Biochemist: The target is a DUF6626 family protein from Sphingomonadaceae: MIVDDIYTFFRAVGATSSHAQFSVQHMGHSRRYYDYLRCSRAQPNVRAVLRLALTLLDMALDSDLTPDQNRRASGLGKRAFAYVIRRCRPNHPSKR

The starting nanobody, numbered sequentially along its chain, is: EVQLVESGGGLVQAGGSLRLSCVASGITDGLPLIAWYRQPPGNERDWVATIVRIFEIYADSVKGRFTVSRDNAKNTLYLQMNSLEPEDTATYYCWDWSRAIWGQGTLVTVSS

Co-folded model of the target and the binder:
Amino acid sequence: MIVDDIYTFFRAVGATSSHAQFSVQHMGHSRRYYDYLRCSRAQPNVRAVLRLALTLLDMALDSDLTPDQNRRASGLGKRAFAYVIRRCRPNHPSKR
Amino acid sequence: EVQLVESGGGLVQAGGSLRLSCVASGITDGLPLIAWYRQPPGNERDWVATIVRIFEIYADSVKGRFTVSRDNAKNTLYLQMNSLEPEDTATYYCWDWSRAIWGQGTLVTVSS
């Protein structure tokens, strides 16, 4: 699951220290949200994944990270954004 | 209130080029997440290209032929379309992810 890969990366670079912090600070949900996703196999909320994608793309440009960390952040950020594009198909008010 | 206005569409010969513009008005916090979509006649709207931060992301069908760019000073998103093919015929829309709004669209017709 893309969110697990993002969490592992955030731990590695020191962007989060716990599931609760990750849920609240980076996903904008309740303290138990990440635990809920892991246990339930629920699809993550599109807004939460978009928030993660934007944070990751900012990390891809962060000069305080190593080039390898920048590259990993870019890859994860693009994967997260692709999830958003697939899940959030905008309405077609003039479908015909 | 925020409005998106596309322009630059028209009739062009196959192999030709067009540059589309999407001007955002009423913006106070920039164009953080804006994209190009297109709707071919009789079909659904399909994603074309997005710019996020400095990253340009393209659908496979347009990669290498289209270039998305942004002028933050003018609150304008551009789509440079080169090597146009008849299957590129569509109404082109810009979409703001943050506000969930569409522009009115600009028609591109590519004749063979």

Structural biologist: All the structures, and every verdict on whether a swap helps, harms or spares binding, are computed rather than measured.

Biochemist: Is binding predicted to survive L33Y+F55Y+W97V intact?

Structural biologist: No, it weakens. Originally, the binder's CDR1 Leu33 touches target Leu50, Leu54 and Phe81; CDR2 Phe55 meets target Leu57, Ala60 and Leu61; and CDR3 Trp97 covers target Val84, Ile85 and Cys88. The variant has no reliable placement. Hydroxyls on greasy surfaces or the lost tryptophan bulk could be responsible. We keep the starting sequence as the working design.

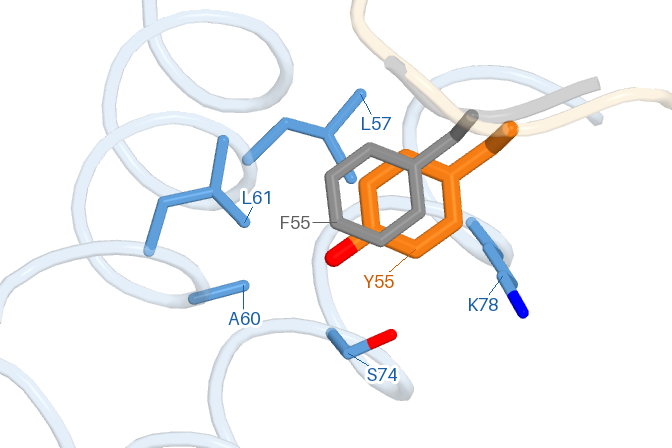
F55Y beside target Leu57, Ala60 and Leu61, with the old side chain gray, the new one orange and target residues blue. The close-ups each come from a single predicted structure, whose polar contacts are dashed; the text counts only contacts that most of the models share.

Biochemist: Does the F55I+W95L variant lose predicted affinity?

Structural biologist: Yes, a great deal. It removes the binder's Phe55 ring and CDR3 Trp95, which lies against target Pro90. No convincing complex emerges. Smaller aliphatic groups may be poor substitutes for flat rings, but I can't apportion the blame.

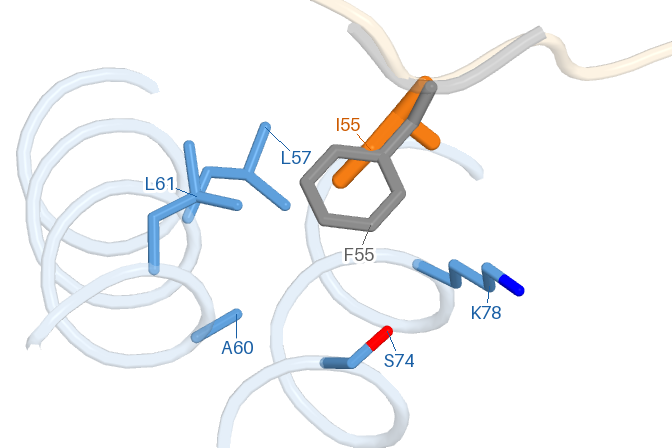
F55I near target Leu57, Ala60 and Leu61.

Biochemist: Should I54P+F55W, both in CDR2, go into affinity maturation?

Structural biologist: Yes, the pair seems to boost modelled binding. Binder Pro54 keeps isoleucine's contact with target Leu61. Trp55 gives up Leu61, retains Leu57 and Ala60, and reaches target Leu56, Gly77, Lys78 and Phe81, plus Ser74 through a hydrogen bond. An indole suits this site between helical segments, offering a broad nonpolar face and an NH donor.

The nanobody also shifts: its Trp47 gains target Ala82 and its Trp97 gains Pro90, while its Leu33, Thr50 and Val52 lose Leu50, Phe81 and Leu57, respectively. Neither swap gets sole credit, and both enter the working design.

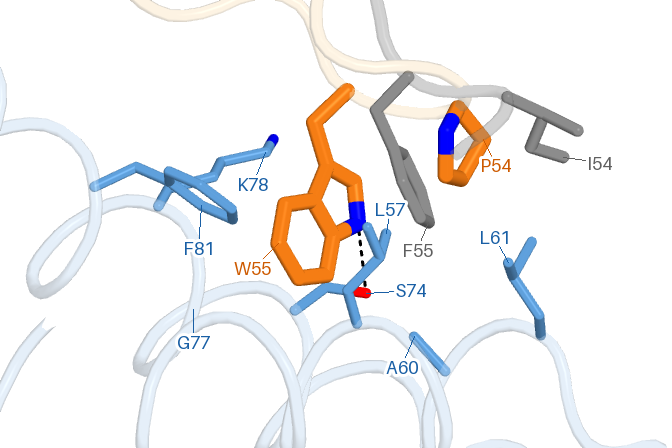
F55W and I54P among target Leu57, Leu61, Ser74 and Phe81.

Biochemist: Does modelled binding hold up under P32N+L33F+I34V in CDR1?

Structural biologist: Yes, and it improves. In the shifted arrangement, none of these binder positions has a lasting contact. Phe33 now reaches target Phe81, while Asn32 and Val34 remain unengaged and binder Trp47 loses Ala82. The meeting of aromatic rings is a plausible benefit, though the neighbors could help shape the loop. All three carry forward.

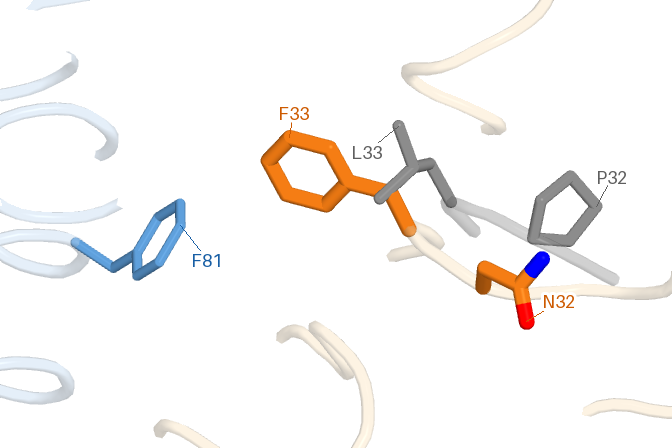
L33F and P32N with target Phe81.

Biochemist: Does E56D+Y58K cost predicted affinity?

Structural biologist: Yes, heavily. In the binder's CDR2, Asp56 grazes target Lys78 just as glutamate does, and Lys58 loses tyrosine's faint touch on target Arg86. Those contacts hardly explain the drop. Adding positive charge near a basic surface might contribute.

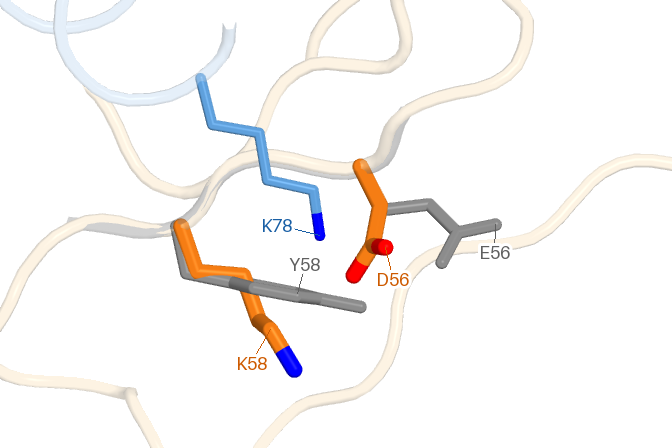
E56D and Y58K with target Lys78.

Biochemist: Would you take I57V+W97L into maturation?

Structural biologist: No, it seems to undermine modelled binding severely. The binder's CDR2 Ile57 rests against target Lys78 and Phe81, and its Trp97 now lies against Cys88 and Pro90. With both trimmed, the complex is uncertain. Lost nonpolar surface at either site could account for that.

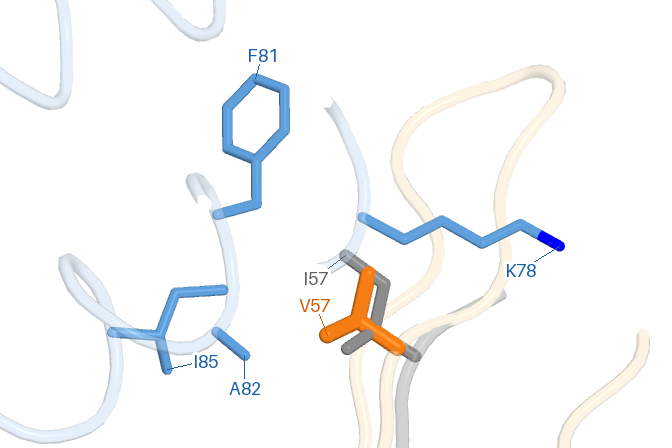
I57V near target Lys78, Phe81, Ala82 and Ile85.

Biochemist: Is binding expected to survive T28K?

Structural biologist: Yes, essentially intact. Neither threonine nor lysine at this CDR1 position engages the target persistently, which probably explains the tolerance. The working design retains Thr28.

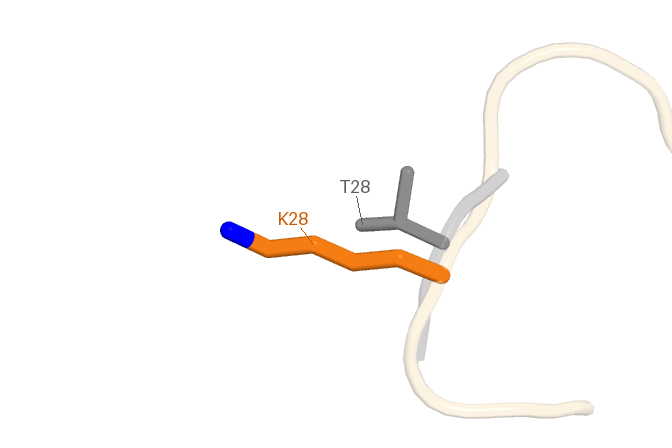
T28K, with no target residue close enough to draw.

Biochemist: Does the I57Q+Y58F variant lose affinity in the prediction?

Structural biologist: Yes, sharply, and it has no dependable binding arrangement. Glutamine puts a polar amide where binder Ile57 meets target Lys78 and Phe81, while Phe58 removes the hydroxyl from a residue that only brushes target Arg86. The amide looks ill suited to that packing, but both swaps could matter.

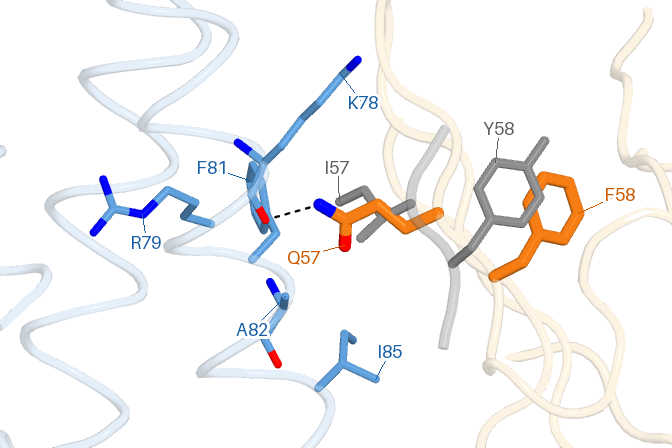
I57Q and Y58F near target Lys78, Phe81 and Ile85.

Biochemist: Should R53G, in CDR2, go into maturation?

Structural biologist: Yes, it is predicted to strengthen binding. In the starting complex, binder Arg53 forms a salt bridge with target Asp58, but in the working design it merely skims Leu57, as does glycine. Contacts therefore don't explain the gain. Glycine may ease the backbone turn before Pro54 and Trp55. We adopt it.

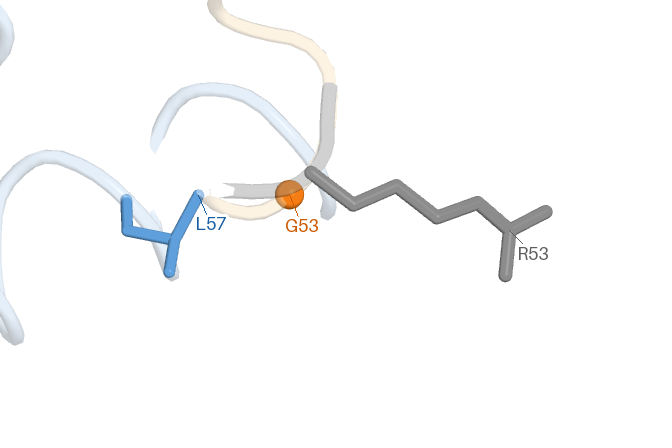
R53G beside target Leu57.

Biochemist: Does predicted binding withstand G53P+P54Y?

Structural biologist: No, it weakens drastically. Binder Gly53 lies at the edge of target Leu57, and Pro54 now nestles against both Leu57 and Leu61. The variant cannot be placed with confidence. Moving the rigid proline and adding a bulky ring could distort the loop that presents Trp55.

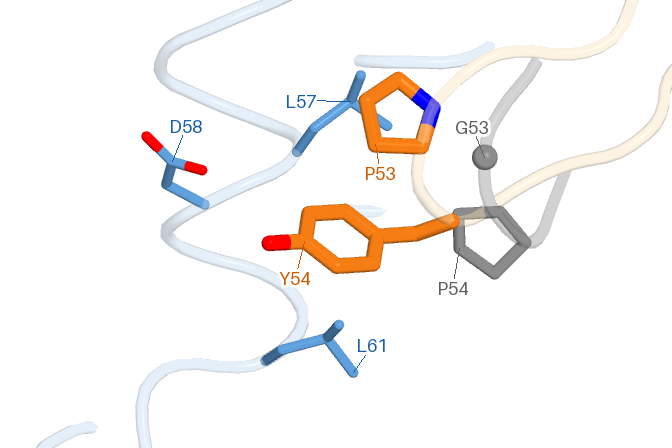
P54Y and G53P near target Leu57, Asp58 and Leu61.

Biochemist: Is W55E expected to lose affinity?

Structural biologist: Yes, a large amount, and no credible complex remains. This lone swap shows how much the prediction depends on binder position 55. Glutamate presumably cannot cover the surface from target Leu57 to Phe81 as the indole does, and burying its charge there would be costly.

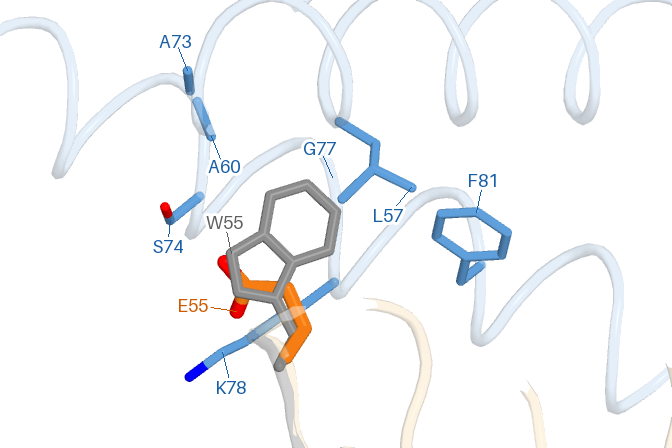
W55E laid onto the working design's pose, among target Leu57, Ala60, Ser74 and Phe81.

Biochemist: Does T50H belong in the maturation round?

Structural biologist: No, it seems to reduce modelled binding. Histidine at this CDR2 position keeps threonine's contact with target Ile85, but binder Phe33 loses target Phe81. The larger ring may disturb the neighboring packing, so Thr50 stays.

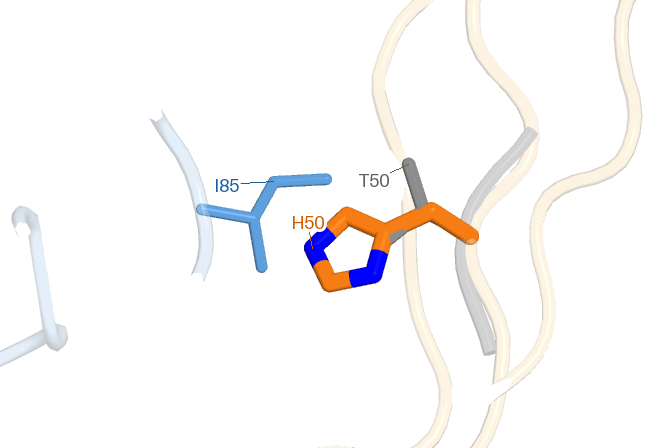
T50H against target Ile85.

Biochemist: Does computed binding come through V34I+P54I+W55F intact?

Structural biologist: No, it declines. Binder residue 34 stays out of contact, and Ile54 holds target Leu61 but loses Leu57. Phe55 occupies much of tryptophan's site, yet misses target Leu56 and cannot hydrogen-bond to Ser74. A new contact between binder Trp102 and target Asn91 apparently doesn't compensate.

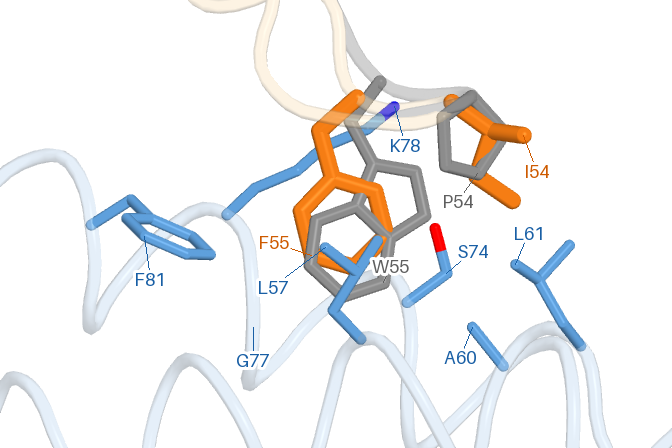
W55F and P54I among target Leu57, Leu61, Ser74 and Phe81.

Biochemist: And does N32P+P54I+W55F lose predicted affinity?

Structural biologist: Yes, it does. Binder residue 32 makes no stable contact either way, while Ile54 and Phe55 give up the same interactions as before. The shared CDR2 reversions are the likely cause in both designs, though their effects remain entangled. Pro54 and Trp55 stay.

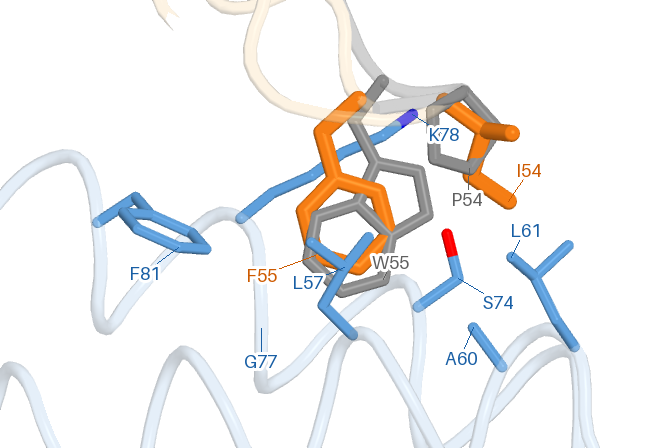
W55F and P54I with target Leu57, Ala60, Leu61 and Ser74.

Biochemist: Should W95V go forward to maturation?

Structural biologist: No, it seems to damage predicted binding badly. Binder Trp95 lies against target Pro90, whereas valine keeps no steady hold on the target. Proline rings sit well on aromatic faces, and valine is probably too short to substitute. That also fits the earlier loss with the design containing W95L.

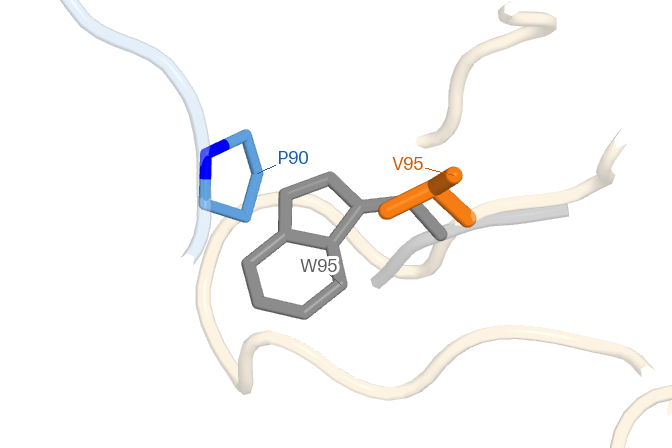
W95V near target Pro90.

Biochemist: Is binding predicted to survive V52I+G53N+I57F in CDR2?

Structural biologist: No, it falls steeply. Locally, little is lost: binder Ile52 still meets target Phe81, Asn53 still grazes Leu57, and Phe57 adds Ile85 to its Lys78 and Phe81 contacts. Elsewhere, however, binder Phe33 loses Phe81, Pro54 loses Leu57, and framework Arg45 loses its backbone hydrogen bond to target Arg89. The added bulk may push the interface out of register.

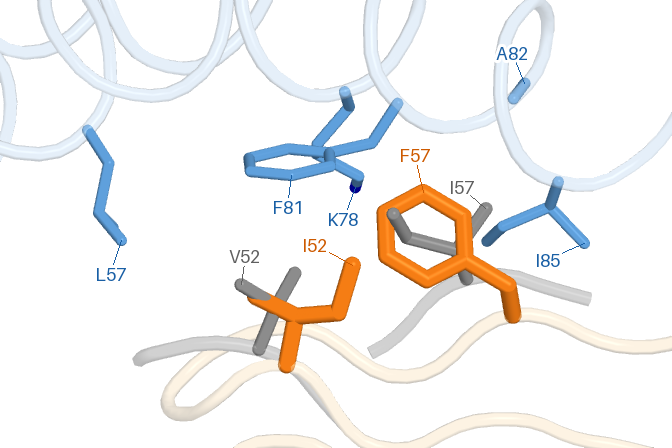
I57F and V52I near target Leu57, Lys78, Phe81 and Ile85.

Biochemist: Which design comes out best overall?

Structural biologist: The one carrying P32N+L33F+I34V+R53G+I54P+F55W. It is predicted to bind far better than the start, with a confidently modelled interface: EVQLVESGGGLVQAGGSLRLSCVASGITDGLNFVAWYRQPPGNERDWVATIVGPWEIYADSVKGRFTVSRDNAKNTLYLQMNSLEPEDTATYYCWDWSRAIWGQGTLVTVSS

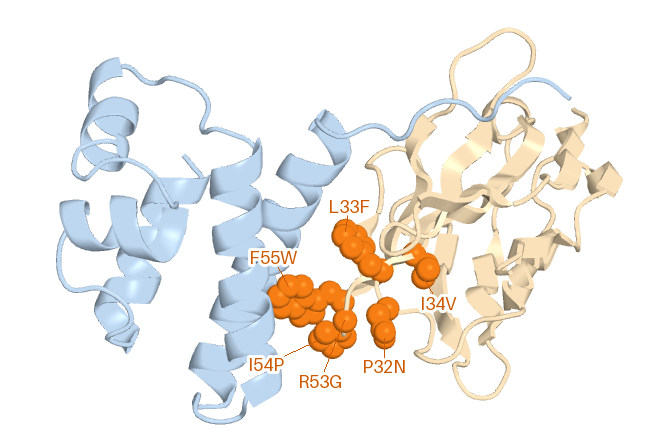
The whole final complex, with the target pale blue, the binder pale orange and side chains that differ from the start as orange spheres.

Biochemist: What does this target want from a binder?

Structural biologist: The predictions favor nonpolar coverage of its helices and aromatic contact with the following loop. On the helices, binder Trp55 spans target Leu57 to Phe81 and hydrogen-bonds to Ser74, supported by compact Pro54 and flexible Gly53. Binder Phe33, Val52 and Ile57 surround target Phe81, while Trp47 and Thr50 meet Ile85. At the loop, binder Tyr37, Trp95, Trp97 and Trp102 gather around target Pro90, with hydrogen bonds from binder Gln39, Arg45 and Trp102 to target His92, Arg89 and Asn91, respectively.

Single swaps argue against glutamate at binder position 55, a small side chain at 95 and histidine at 50. Combined swaps suggest, less directly, that it is best to avoid shrinking Trp97, replacing Ile57 or Tyr58, or crowding positions 52 to 54.